Designing a minibinder against POP8

The binder covers a mostly helical surface of Kluyveromyces POP8, a protein subunit of ribonucleases P and MRP, where nonpolar side chains lie among polar and charged ones.

Target sequence: MGKRFHEWYYFKVHATSQDLEKDEETKLDKITWLQIINSALKRSHGVFGEAIEYDILHNDGLDSIIKVNYIDRQVFSTAMTSYISSDELVGVPLVFMIEQQQGKLSDITVPDEDLLWFKKLVEFEEKEIVD

Starting binder, 82 residues: SEEEEFKKDIDEYLKSIDALIKEGDEKGEEILRQDVPLIFRYGKKKGISEETVKEMLEENMKNMSEKFQKLAERYIEEYLNQ

Modelled complex:
């Protein structure tokens, strides 16, 4: 019997320079988010952070939705909340906040303008193994 | 060799965490708790058995503070007995 309740864990992560005007101008693409997350994991956990598998399900501006294995949720959380990015990424250092963490992707809240694509993302994630 | 690089990684890691624990930084204890399972999983990814990883951890922690040793022994035991 292979039920996988709580196999995955979902984070909504927000980045900020602590300067509202700079934040309004800043958008992080997926490659930049990958660099940030990999650096954060290595900063907190050394090379052992390379054992963490994660997937960026969505990114827009200074926000991202990230899926990790449930067993890695605390390792991931420690890494992101303790990390300060290099100012070479966007001209200023960024800090990161976990705005939401949920055992189900459907429990993450998104702005109204994102609801249609988010519902499709949830449907895809819930059907991923079947496909 | 993979084992010698792994021993080096463990040694560098343990020294940095023990420094935090000696300073009384509670983050050092929490990071150690999180990372003991992670070290075993990294070793498995490199083809190093849990018995070998345990021996490496136990050998290196002999050079660490008493508080570090007590915590590491507990977290290793919790991992191996889950």
């Amino acid at each position: 019997m292979g039920k996988r309740f709580h196999e995955w864990y979902y984070f909504k992560v927000h980045a900020t320079s602590q300067d509202l005007e700079k934040d309004e101008e800043t958008k992080l693409d997926k490659i930049t988010w990958l660099q940030i997350i990999n650096s954060a994991l290595k900063r907190s956990h050394g090379v052992f952070g390379e054992a963490i598998e994660y997937d960026i399900l969505h990114n827009d501006g200074l926000d991202s939705i990230i899926k990790v294995n449930y067993i890695d949720r605390q390792v991931f959380s420690t890494a992101m909340t303790s990390y300060i990015s290099s100012d070479e990424l966007v001209g200023v250092p960024l800090v990161f906040m976990i705005e939401q963490q949920q055992g189900k992707l459907s429990d993450i809240t998104v702005p109204d303008e994102d609801l249609l694509w988010f519902k499709k993302l949830v449907e895809f994630e819930e059907k991923e193994i079947v496909d | 060799s993979e084992e010698e690089e792994f021993k080096k990684d463990i040694d560098e890691y343990l020294k940095s965490i023990d420094a935090l624990i000696k300073e009384g930084d509670e983050k050092g204890e929490e990071i150690l708790r999180q990372d003991v399972p992670l070290i075993f999983r990294y070793g498995k990814k490199k083809g190093i058995s849990e018995e070998t990883v345990k021996e490496m951890l136990e050998e290196n922690m002999k050079n660490m503070s008493e508080k570090f040793q007590k915590l590491a022994e507990r977290y290793i035991e919790e991992y191996l007995n889950q």

All structures and outcomes here are computed rather than measured, with each effect reflecting how a structure prediction model rates the interface. Each design is made from, and compared with, the best one so far, called the parent.

1. What happens with D9->K in helix 1, D35->P in helix 2 and K70->P in helix 4? By the model, binding is far less likely, and the parent stays. D9 lay against target V47 and F48, D35 hydrogen-bonded to target H45, and K70 had no steady contact. The new design cannot be placed reliably. The prolines may disrupt their helices, but their effects cannot be separated from the charge reversal.

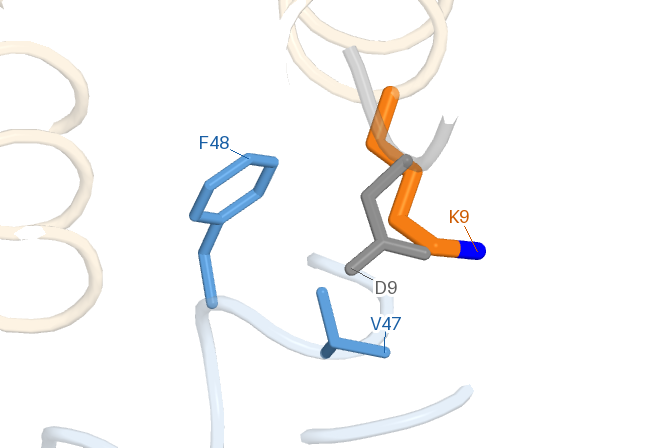
D9->K is shown beside target V47 and F48, with the old side chain gray, the new one orange and target residues blue. In every panel, a dashed line is a polar contact in that particular model; the text counts only contacts that most of the models share.

2. How does Q34->Y in helix 2 fare? The model finds it less likely to bind, so it is dropped. Tyrosine keeps glutamine's packing against target Q74 and V75 but loses the hydrogen bond to target T78, while binder R33 loses its bond to target Q74. Packing alone seems insufficient at this polar patch.

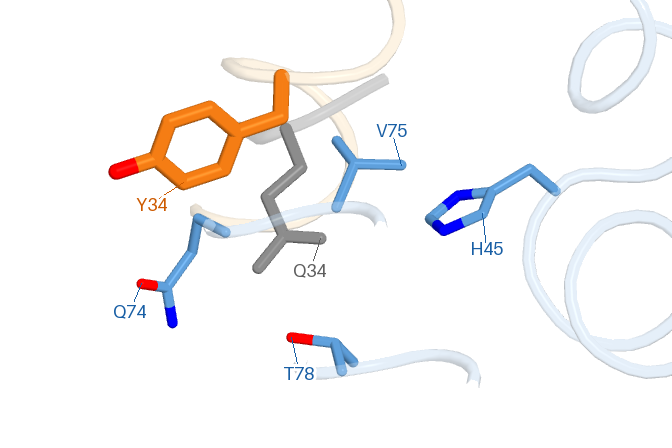
Q34->Y is shown with target H45, Q74, V75 and T78.

3. Does K22->A in helix 1 make a difference? Binding is predicted to be about as likely as before, and the parent is retained. Neither lysine nor alanine touches the target consistently, which fits the neutral result.

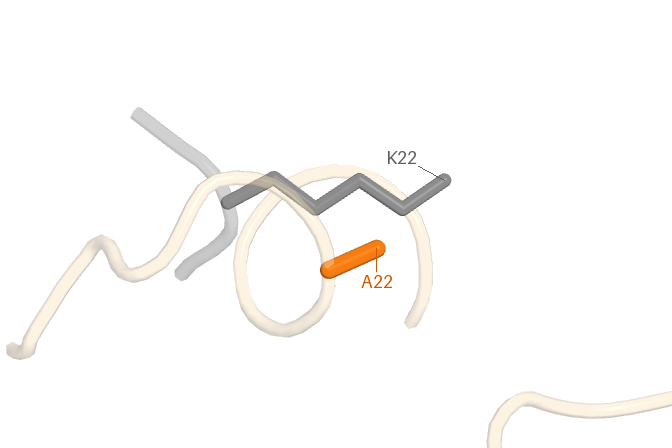
K22->A is shown with no target residue near enough to draw.

4. What does L38->M do in helix 2? It makes binding less likely in the model, so leucine stays. Both side chains meet target H45, F48 and V75, but methionine loses target I52, although binder I31 gains contact with target T78. Branched leucine probably fits this largely nonpolar site better than a flexible, unbranched chain.

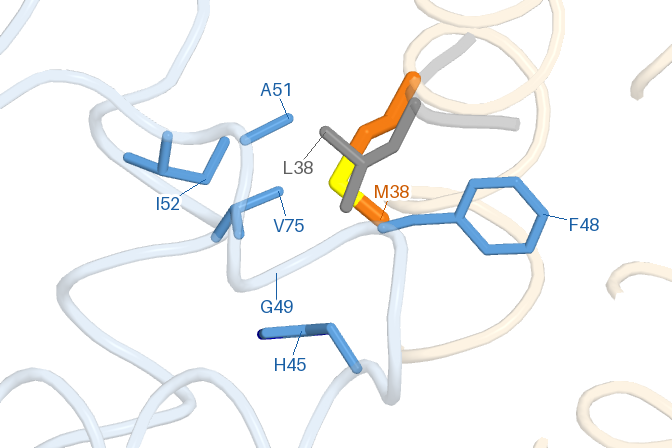
L38->M is shown among target H45, F48, A51, I52 and V75.

5. What if helix 2 takes Q34->N, L38->F and I39->L together? This design is far less likely to bind, by the model, and is discarded. Q34 bonded to target T78, and L38 and I39 both rested on target F48; now no dependable arrangement emerges. A shorter amide might lose reach and a ring might crowd the site, but no replacement is isolated.

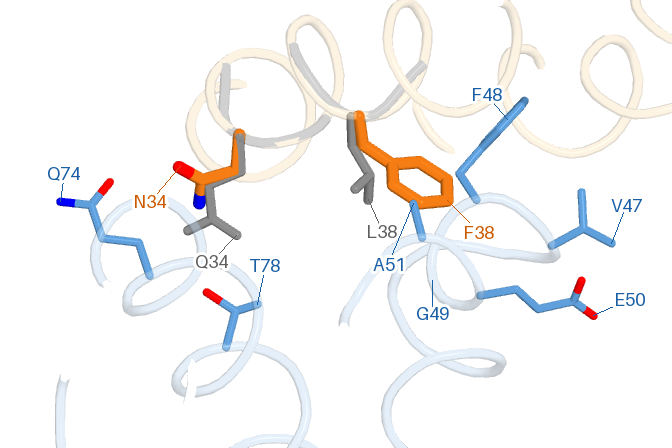
L38->F and Q34->N are overlaid on the parent's pose near target V47, F48, A51, Q74 and T78.

6. How does the model respond to I39->Y in helix 2? It rates binding as less likely, and isoleucine remains. Either side chain sits against target F48, so the contacts do not explain the decline.

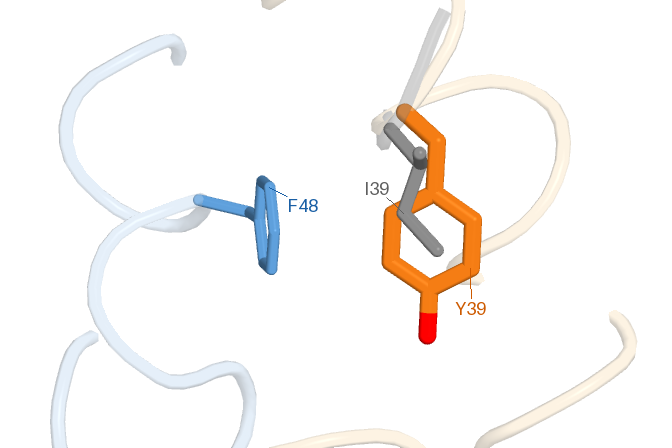
I39->Y is shown next to target F48.

7. What follows from L38->E in helix 2? Predicted binding becomes far less likely, and the parent stands. Leucine nestled among target H45, F48, I52 and V75, whereas the glutamate design has no reliable placement. The likely cost is burying a negative charge among mostly nonpolar neighbours, away from water.

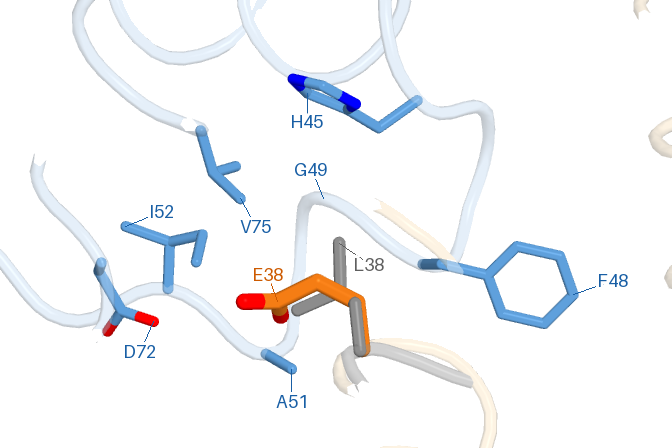
L38->E is overlaid on the parent's pose among target H45, F48, I52, D72 and V75.

8. And R41->V, further along helix 2? The model judges this design far less likely to bind, so arginine is kept. R41 leaned on target I71 and formed a salt bridge with target D72; with valine, the binder's position is uncertain. Short, uncharged valine cannot form that bridge, which plausibly accounts for the loss.

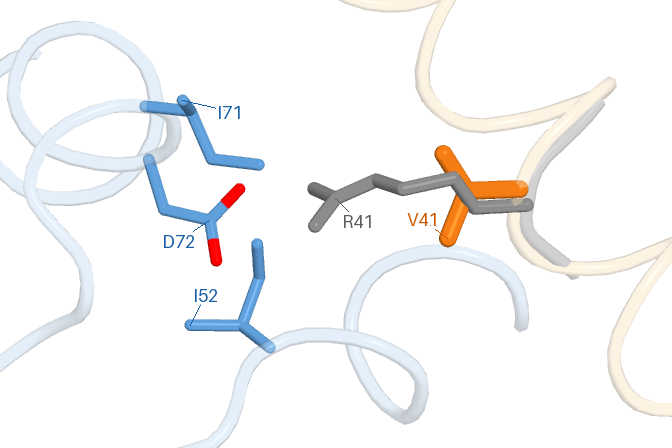
R41->V is shown with target I52, I71 and D72.

9. What is the effect of A72->L in helix 4? The design is more likely to bind, by the model, and becomes the parent. Neither residue has a steady target contact, though binder L38 gains one with target A51. The effect may be indirect, perhaps through the binder's internal packing, but the contacts leave the cause open.

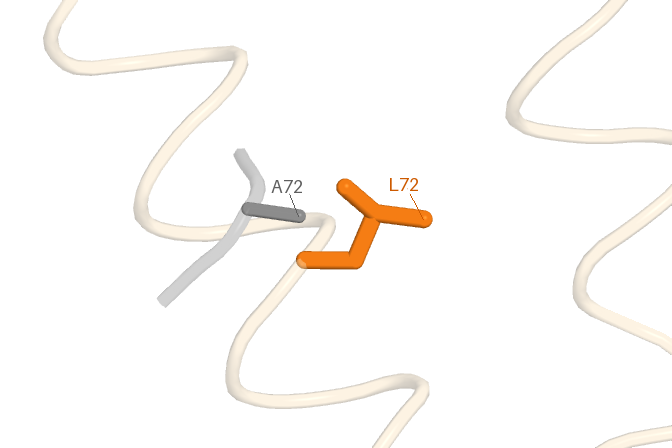
A72->L is shown with no target residue close enough to include.

10. How do Y13->A in helix 1 and D35->R and Y42->L in helix 2 perform together? Binding is predicted to be far less likely, and none is kept. Alanine retains target F48 but loses target H45. Arginine bonds to that histidine, as aspartate did, and adds a bond to the target S44 backbone. Leucine keeps target F48 and adds V47. Binder Q34 loses packing against target Q74, among other shifts. With gains as well as losses, the contacts do not explain so large a drop.

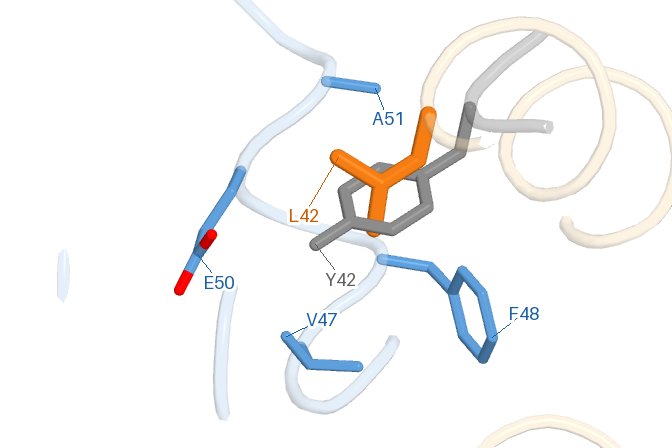
Y42->L is shown with target V47, F48, E50 and A51.

11. Where does Y13->Q in helix 1 lead? The model considers binding more likely, and this design is the new parent. Glutamine preserves tyrosine's packing against target H45 and F48 and adds hydrogen bonds to the backbone of target S44 and G46. Binder I10 also reaches target F48, while binder L38 and K45 lose their contacts with target A51. The amide appears well suited to the exposed backbone here.

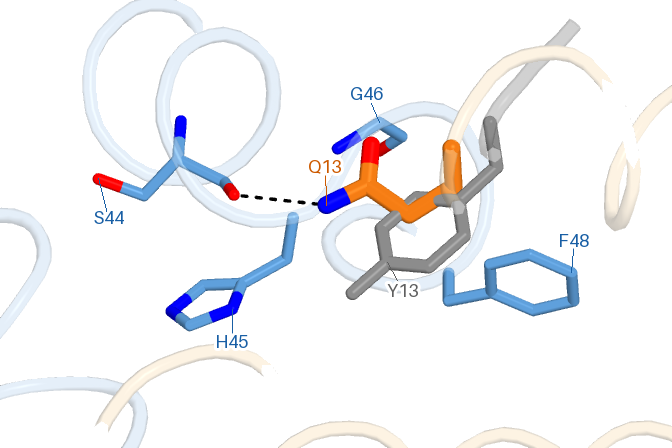
Y13->Q is shown with target S44, H45, G46 and F48.

12. What comes of F6->V and I10->V in helix 1 with Y42->D in helix 2? Together they make binding more likely in the model, and all are carried forward. Position 6 loses target F48, while position 10 keeps it. Y42 touched target V47, F48 and A51, but aspartate touches only F48. Binder L38 and R41 also lose target I52 and I71, respectively. These losses do not explain the gain, and no single replacement can be credited.

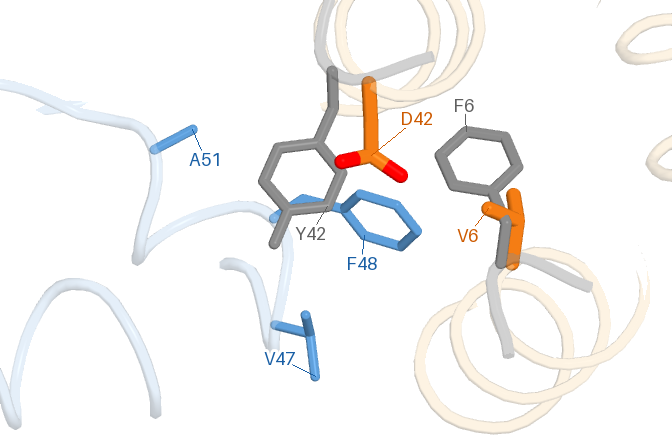
Y42->D and F6->V are shown with target V47, F48 and A51.

13. How does Q13->V in helix 1 compare with its parent? It is less likely to bind, according to the model, so glutamine stays. Valine keeps only target F48, giving up target H45 and the backbone bonds to S44 and G46. Binder L38 also loses that histidine. Valine's side chain cannot hydrogen-bond, which suggests that those bonds contribute.

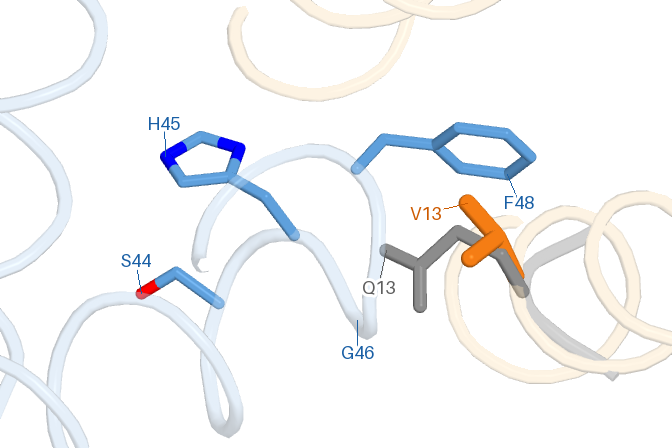
Q13->V is shown beside target S44, H45, G46 and F48.

14. What about Q13->L in helix 1 with Q34->E and D42->M in helix 2? By the model, this design is far less likely to bind, and it is set aside. Leucine keeps glutamine's packing but loses its backbone bonds. Glutamate still bonds to target T78 but loses target H45 and the bond to the target Q74 backbone. Methionine adds target A51 to F48, and binder E30 bonds to target T78, while binder L38 loses target H45 and V75. Removing both amide donors may matter, though the replacements are not separated.

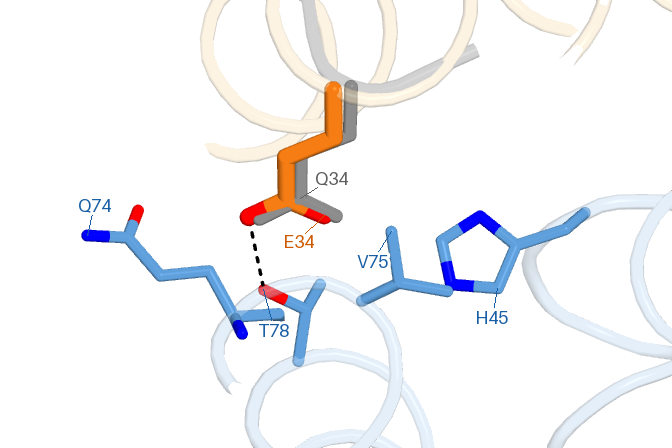
Q34->E is shown with target H45, Q74, V75 and T78.

15. What results from I31->F, Q34->L and D35->V, all in helix 2? The prediction is that binding is far less likely, leaving the parent in place. I31 touched target S44, Q34 bonded to target Q74 and T78, and D35 bonded to target H45. The new design cannot be positioned with confidence. Losing polar partners for these target residues is a plausible cause, but the added ring could also contribute.

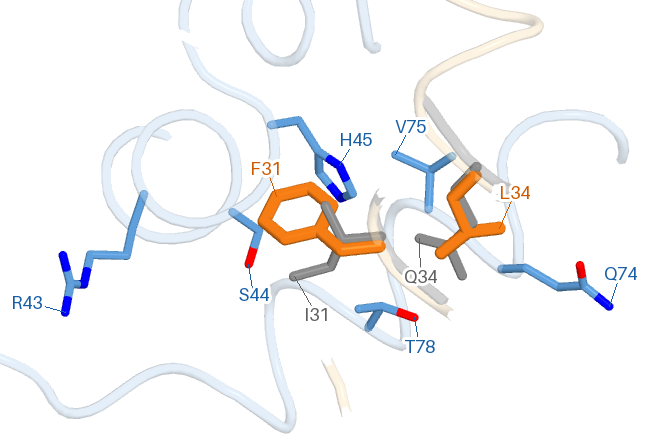
Q34->L and I31->F are overlaid on the parent's pose near target S44, H45, Q74, V75 and T78.

16. What does I31->Q in helix 2 bring? The model makes it less likely to bind, and isoleucine is retained. Packing against target S44 gives way to a hydrogen bond with its backbone, and binder K27 loses contact with target S82. The new bond apparently does not repay the lost packing.

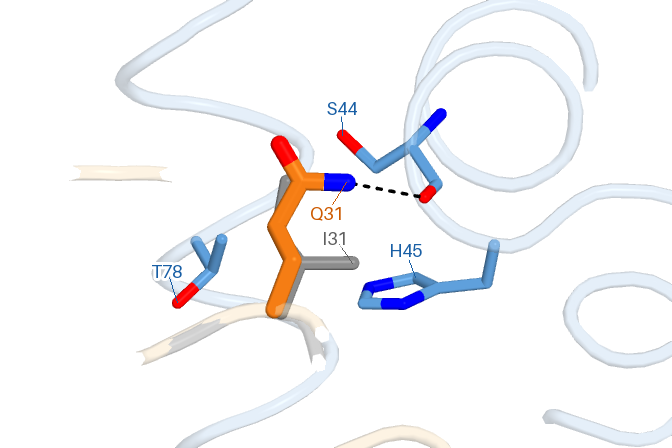
I31->Q is shown with target S44, H45 and T78.

The best overall is design 12, which carries F6->V, I10->V, Y13->Q, Y42->D and A72->L. By the model, it is far more likely to bind than the starting binder, and its interface is predicted with confidence.

Final sequence: SEEEEVKKDVDEQLKSIDALIKEGDEKGEEILRQDVPLIFRDGKKKGISEETVKEMLEENMKNMSEKFQKLLERYIEEYLNQ

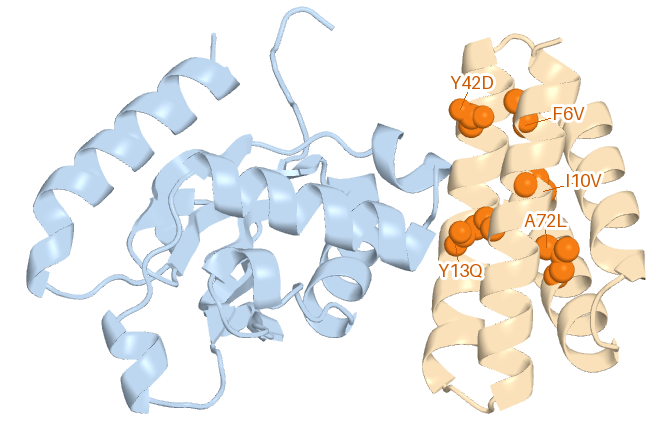
The final complex is shown with the target pale blue, the binder pale orange and side chains that differ from the start as orange spheres.

The predictions favor a binder whose helices 1 and 2 surround target F48, with polar contacts alongside. Among the residues tried, they prefer branched nonpolar side chains at binder L38 and I39 against target F48, and at I31 against target S44. They favor glutamine at position 13 for the backbone of target S44 and G46, glutamine at 34 for target Q74 and T78, and arginine at 41 opposite target D72. Binder D35 pairs with target H45, although it is never replaced alone. V6, V10 and D42 are supported only as a group, and L72 seems to help from outside the interface.

The predictions argue against a negative charge or methionine at binder position 38, tyrosine at 39, and removing the hydrogen-bonding side chains at 13 and 34 or the arginine at 41. Prolines within helices are also suspect. An added contact does not by itself make predicted binding more likely, so each gain needs weighing against what it displaces.